Minibinder design review: a Cuniculiplasma DUF2249 protein

The binder covers a mostly helical surface, bordered by loops and strand residues, on a DUF2249 domain-containing protein from Cuniculiplasma.

Target sequence, possibly one domain of the protein: MIEEDYRYISCGGDPLTYLKSAFKAMKIELEPGQEGRMLFMMEKFPYDRNIFSSLANQNAMDITKFEEKDGELTIEMVRNQQN

Starting minibinder, 94 residues: SKRKEKLEKLKELINKAESGDLTFEEYEKIADLVDEIVEGSKNKEAKRLFAQFLREFAELVMQAGGKKDIKVKSKDAKILVSLLKEILKLLEEE

A model of the two together, with the target as the first chain:
């Protein structure tokens, strides 16, 4: 499982562009069938679950865990078997 | 081949980025092209460097307040171009 910790980044004026790049980077690093995890601070990325699901699906990944706890967001995903 | 054509286009765009001031939007188009080439690649190091490029680019866009139609500052452009050149070298060696 590849884990990327985005909890301590400095967020500017476009968190959505950051998320798009983070999901693309995860897709690039995962082998097909491999799992990944991303950690965020909810206050820095105040988006509905459907935004995160859409970003994962656009990058050939399916979300397997979406956990909000103590102001932190843990997202796990799997890279689809496509190459 | 389509892969060879994309690599030649990438090389052209990297040369433009090195010799001129490109906007964030123009770098985003370069990233889209690299994504297409890397998707079919088995080169893990090229993929790792492209993931690094994406993270550097995203941070710079955030620092610019999400304004993609402005030019990337010369010092920041050097970082992006350096990564792109290394990615291209690895992709050409496949």
């Amino acid at each position: 499982m590849i884990e990327e910790d985005y909890r301590y980044i400095s967020c500017g004026g476009d968190p959505l562009t950051y998320l798009k790049s983070a999901f693309k980077a995860m897709k690039i690093e995962l082998e097909p069938g491999q799992e990944g995890r991303m950690l965020f601070m909810m206050e820095k990325f105040p988006y509905d679950r459907n935004i995160f699901s859409s970003l994962a699906n656009q990058n050939a990944m399916d979300i397997t865990k979406f956990e909000e706890k103590d102001g932190e967001l843990t997202i796990e995903m799997v890279r689809n078997q496509q190459n | 081949s389509k892969r060879k054509e994309k690599l030649e286009k990438l090389k052209e765009l990297i040369n433009k980025a090195e010799s001129g001031d490109l906007t964030f939007e123009e770098y985003e188009k370069i990233a889209d092209l690299v994504d297409e080439i890397v998707e079919g690649s088995k080169n893990k190091e090229a993929k790792r460097l492209f993931a690094q490029f994406l993270r550097e680019f995203a941070e710079l866009v955030m620092q610019a307040g999400g304004k993609k139609d402005i030019k990337v500052k010369s010092k920041d452009a050097k970082i992006l171009v350096s990564l792109l050149k290394e990615i291209l070298k690895l992709l050409e060696e496949e």

All structures and outcomes here come from computational prediction, not measurement. Each variant is built on the template, the best design so far. Target residues are always labelled as such; all others belong to the binder.

1. F50V+E59K changes two residues in binder helix 3. Their contacts are unknown, because the starting design cannot be placed reliably on the target. Given these replacements, the binder is predicted to bind about as before. Its placement stays uncertain, and the template is unchanged.

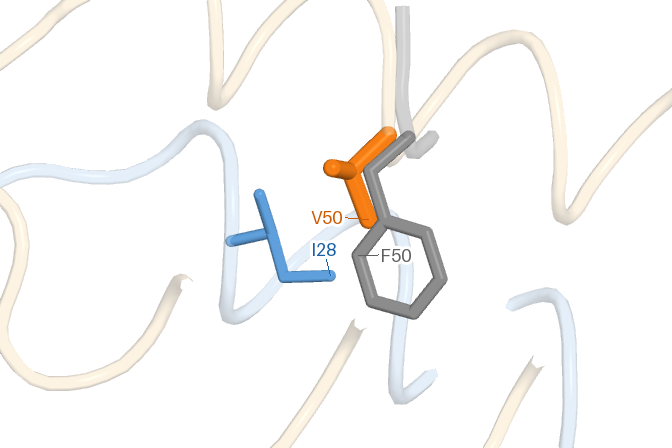
F50V near target I28, with the old side chain gray, the new one orange and the target blue. These views use one predicted model apiece and draw its polar contacts as dashes; some don't hold up in repeat predictions, and the text doesn't count them.

2. E39W+L54F+R55K+E59D alters helices 2 and 3, again with no known contacts to start from. Swapping these in is predicted to leave a weaker binder. No dependable pose emerges to explain the loss, and the set is dropped.

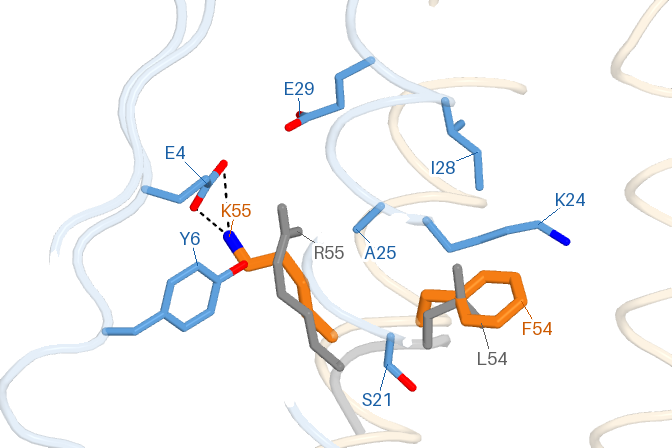
L54F and R55K with target E4, Y6, K24, A25 and E29.

3. E59Y puts an aromatic ring in place of an acid with no established partner. This variant is predicted to gain a great deal of affinity and becomes the template. The binder now settles on the target with Y59 against target Y18, suggesting that contact between the two tyrosines anchors helix 3.

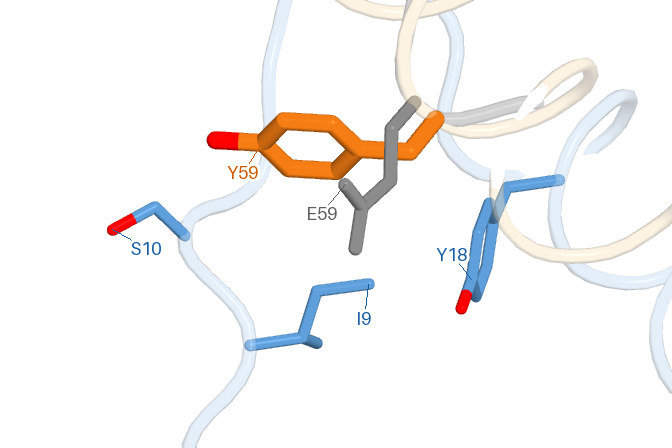
E59Y with target I9, S10 and Y18.

4. R55V replaces a helix 3 arginine that forms salt bridges with target E4 and E29 and rests on target Y6. Given valine here, the binder is expected to bind far worse. The pose becomes uncertain, so this template appears to depend on the arginine's reach and charge.

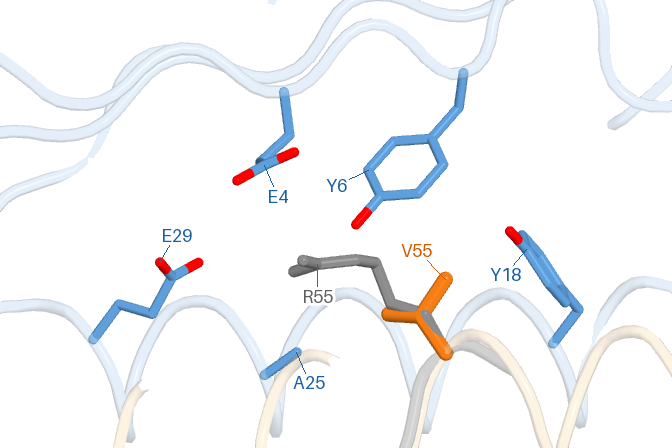
R55V with target E4, Y6 and E29.

5. R55D reverses the charge of the same arginine, between target E4 and E29. The swap is expected to leave a far weaker binder. No reliable pose remains, plausibly because aspartate loses both salt bridges and repels the two glutamates. R55 stays.

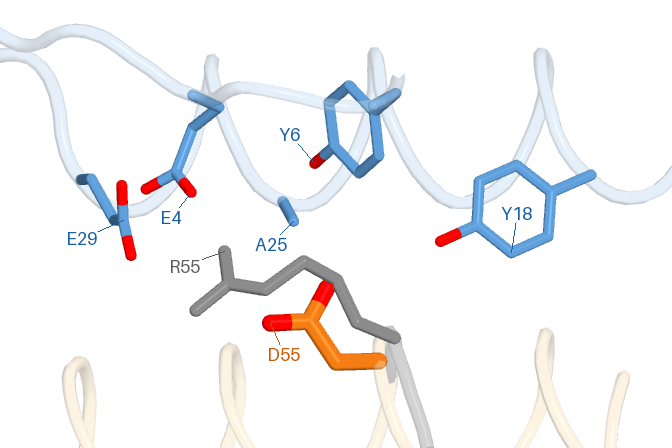
R55D with target E4, Y6 and E29.

6. E56K+A58G changes helix 3, where E56 has no lasting target contact and A58 lies against target Y18. The variant gains greatly in predicted affinity and becomes the template. K56 also lacks a steady partner and G58 only grazes target Y18 and S21, but V61 now meets target T17, and M62 meets target P15. Removing the methyl group may let the helix sit closer, though neither replacement is tested alone.

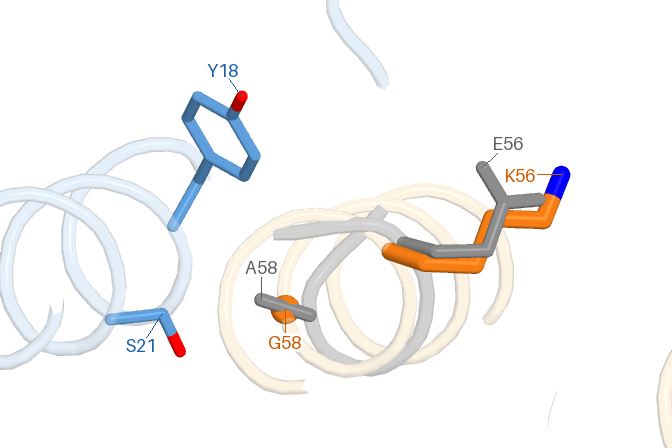
A58G and E56K with target Y18 and S21.

7. R55Q puts a neutral amide where arginine pairs with target E4 and E29 and touches target Y6 and A25. With this replacement, the binder is predicted to bind worse. Q55 hydrogen-bonds to target E4 and Y6, which apparently does not repay the lost salt bridges and packing. The template keeps R55.

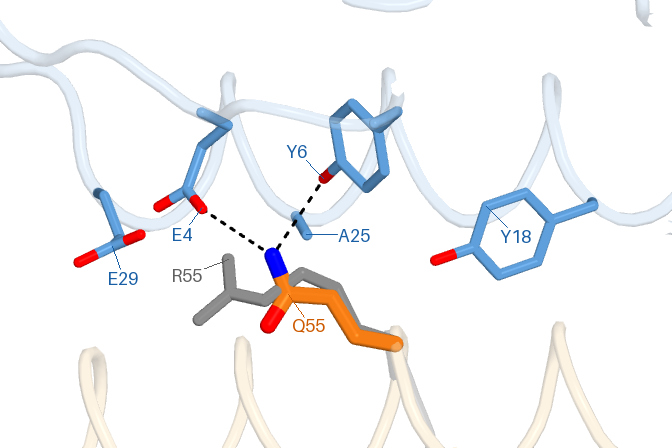
R55Q with target E4, Y6, A25 and E29.

8. D35S+E39I+L60D+Q63H spans helices 2 and 3. D35 forms a salt bridge with target K24, Q63 hydrogen-bonds to the backbone of target S10, and E39 and L60 have no steady partners. The swap is predicted to give a stronger binder, and all four carry forward. H63 keeps the hydrogen bond and adds packing on target S10, C11 and G12, while M62 gains a backbone hydrogen bond with target D14. S35 and I39 only skim the target. A closer fit to the target loop may outweigh the lost salt bridge, but no single replacement can be credited.

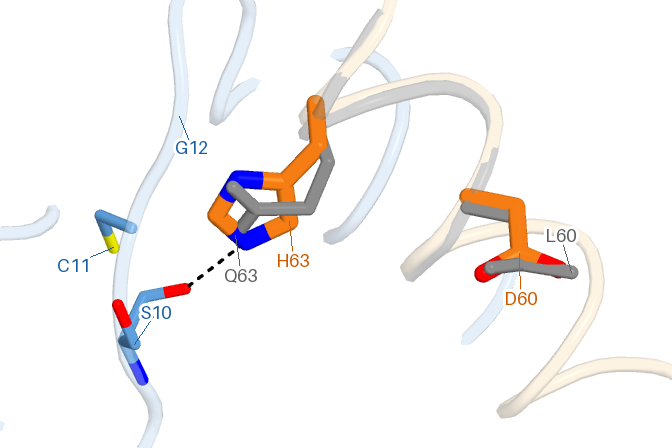
Q63H and L60D with target S10, C11 and G12.

9. V61H replaces a helix 3 valine resting on target T17. This variant gains modelled affinity and becomes the template. H61 touches the same threonine, while M62 loses its packing on target G12 and a backbone hydrogen bond with target G13. These contacts do not explain the gain.

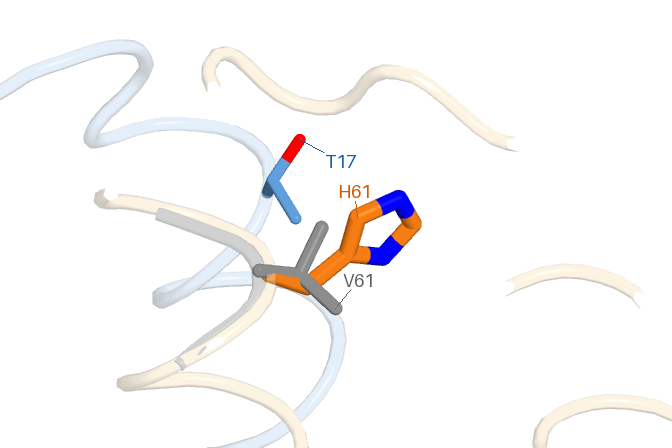
V61H with target T17.

10. R55I removes the arginine that bridges target E4 and E29 and leans on target Y6. Given isoleucine, the binder is expected to bind about equally well, so the template stands. I55 nestles against target Y6, Y18, A22 and A25, and this nonpolar contact may compensate for the salt bridges.

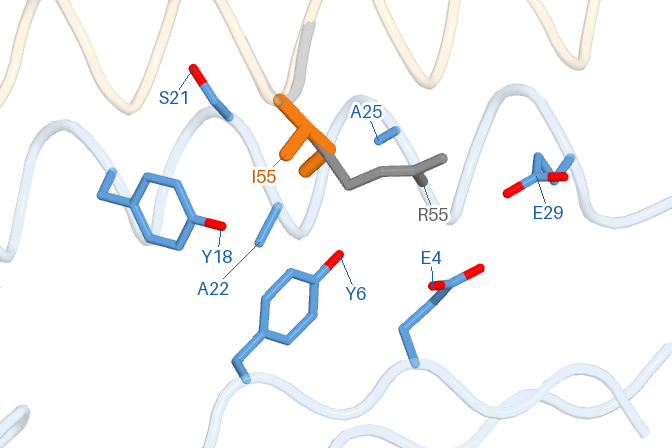
R55I with target E4, Y6, Y18, A22, A25 and E29.

11. V38I+A51T enlarges V38 in helix 2, which brushes target I28, and A51 in helix 3, which sits against target A25 and E29. Swapping in the pair is predicted to weaken binding, and neither is kept. I38 still only brushes target I28, while T51 adds contact with it. Other contacts appear too, including a salt bridge from E28 to target K24. The added contacts do not account for the loss, though crowding at position 51 is possible.

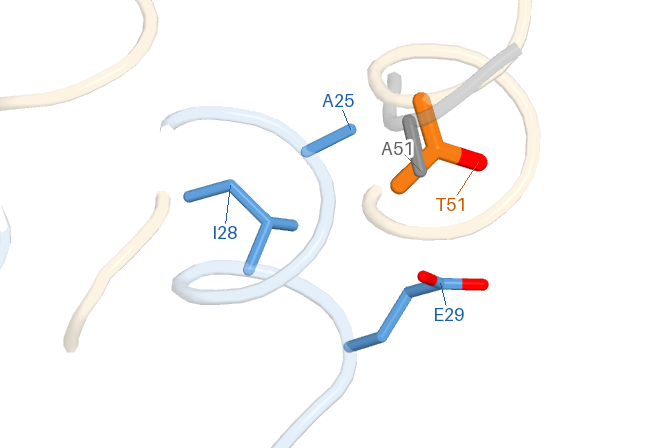
A51T with target A25, I28 and E29.

12. S35T+K44R+G58Q+H63T changes three residues in light contact: S35 with target I28, K44 with target E31, and G58 with target T17, Y18 and S21. The fourth, H63, holds the target loop from S10 to G12. The variant loses much of its predicted affinity and is discarded. Its placement is unreliable. Glutamine may crowd the target helix, or threonine may fall short of the loop, but the effects cannot be separated.

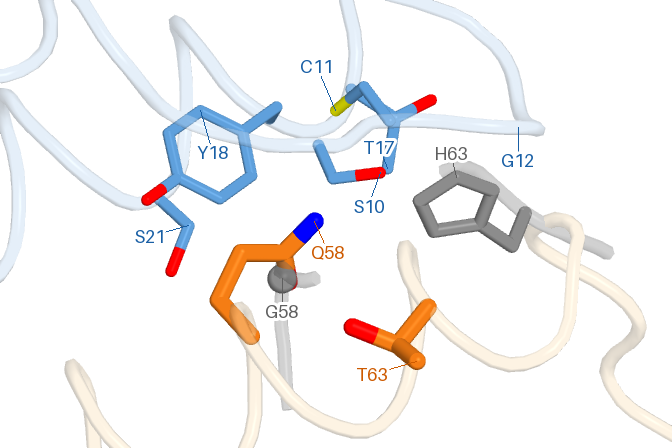
G58Q and H63T with target S10, C11, G12, T17, Y18 and S21.

13. A51N changes only the alanine facing target A25 and E29. With asparagine there, the binder is predicted to bind worse, so A51 stays. N51 touches target A25 and I28, and I39 gains contact with target I28 and R79, but R55 no longer rests on target Y6. A larger, polar side chain probably fits this close approach poorly.

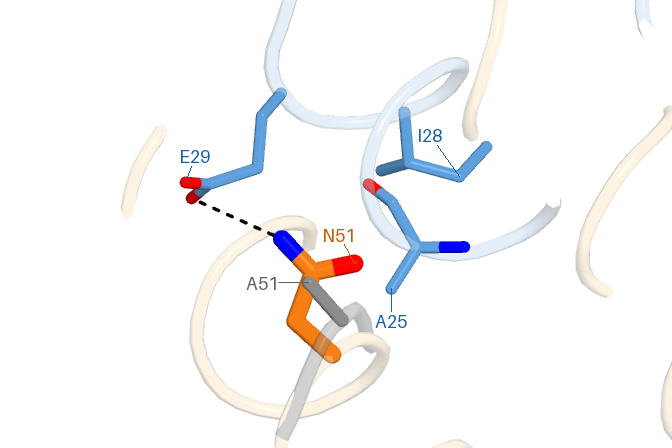
A51N with target A25, I28 and E29.

14. R55V returns on the current template, where arginine still contacts target E4, Y6 and E29. The swap is expected to leave a roughly equal binder, and it is not adopted. V55 lies against target Y6 and Y18. The contrast with variant 4 suggests that the replacements acquired since then hold the binder in place without these salt bridges.

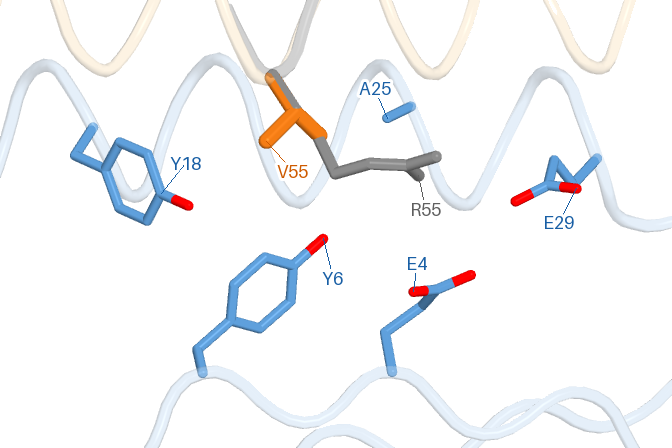
R55V with target E4, Y6, Y18 and E29.

15. K47R+A51I+Y59E+G66L alters K47 on target I28, A51 on target A25 and E29, Y59 on target Y18, and the loop residue G66, which grazes target D14 and T17. This variant suffers a large loss of predicted affinity and is set aside. It has no trustworthy pose. Losing the tyrosine and enlarging position 51 are plausible causes given variants 3 and 13, though neither is isolated here.

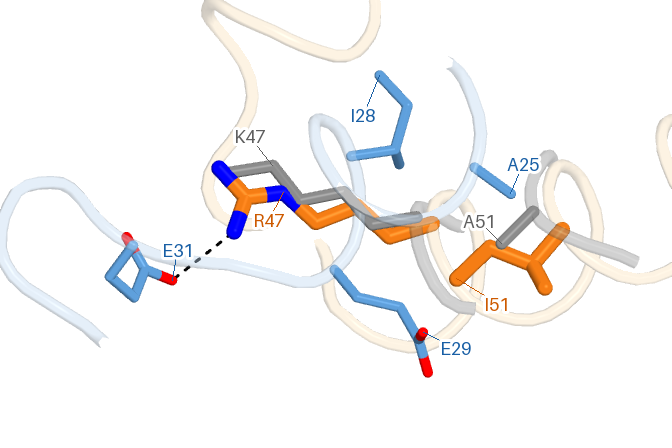
K47R and A51I with target A25, I28, E29 and E31.

16. F50H exchanges the helix 3 phenylalanine lying on target I28 for a more polar ring. Given histidine, the binder is expected to bind much the same, and the template keeps F50. H50 still covers target I28, D32 gains a salt bridge with target K24, and I39 reaches target R79. Either ring seems adequate here.

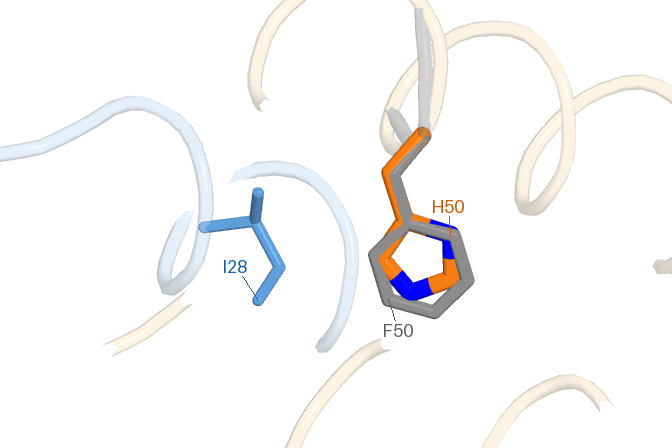
F50H with target I28.

The best design is variant 9, which carries D35S+E39I+E56K+A58G+E59Y+L60D+V61H+Q63H. It has a confidently modelled interface and is predicted to bind far better than the start.

Final sequence: SKRKEKLEKLKELINKAESGDLTFEEYEKIADLVSEIVIGSKNKEAKRLFAQFLRKFGYDHMHAGGKKDIKVKSKDAKILVSLLKEILKLLEEE

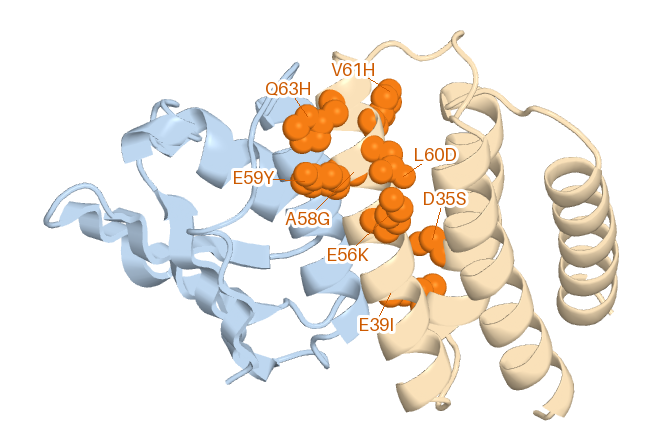
The final complex, with the target pale blue, the binder pale orange and side chains that differ from the start as orange spheres.

The predictions favor a binder whose helix 3 carries the interface. At one end, K47 and a ring at position 50 cover target I28, a small A51 fits against target A25 and E29, and L54 lies on target K24 and A25. Further along, tyrosine at 59 meets target Y18 and gives the clearest single gain, while histidine is preferred to valine at 61, over target T17. M62 and H63 engage the target from S10 to P15 through packing and hydrogen bonds to its backbone. G58 and H63 are favored only as members of combined replacements.

Position 55 suits arginine, paired with target E4 and E29, although isoleucine or valine does about as well once the rest of the interface is established. The predictions argue against aspartate or glutamine at 55, an acid at 59, and larger side chains at 51 and, less certainly, at 58.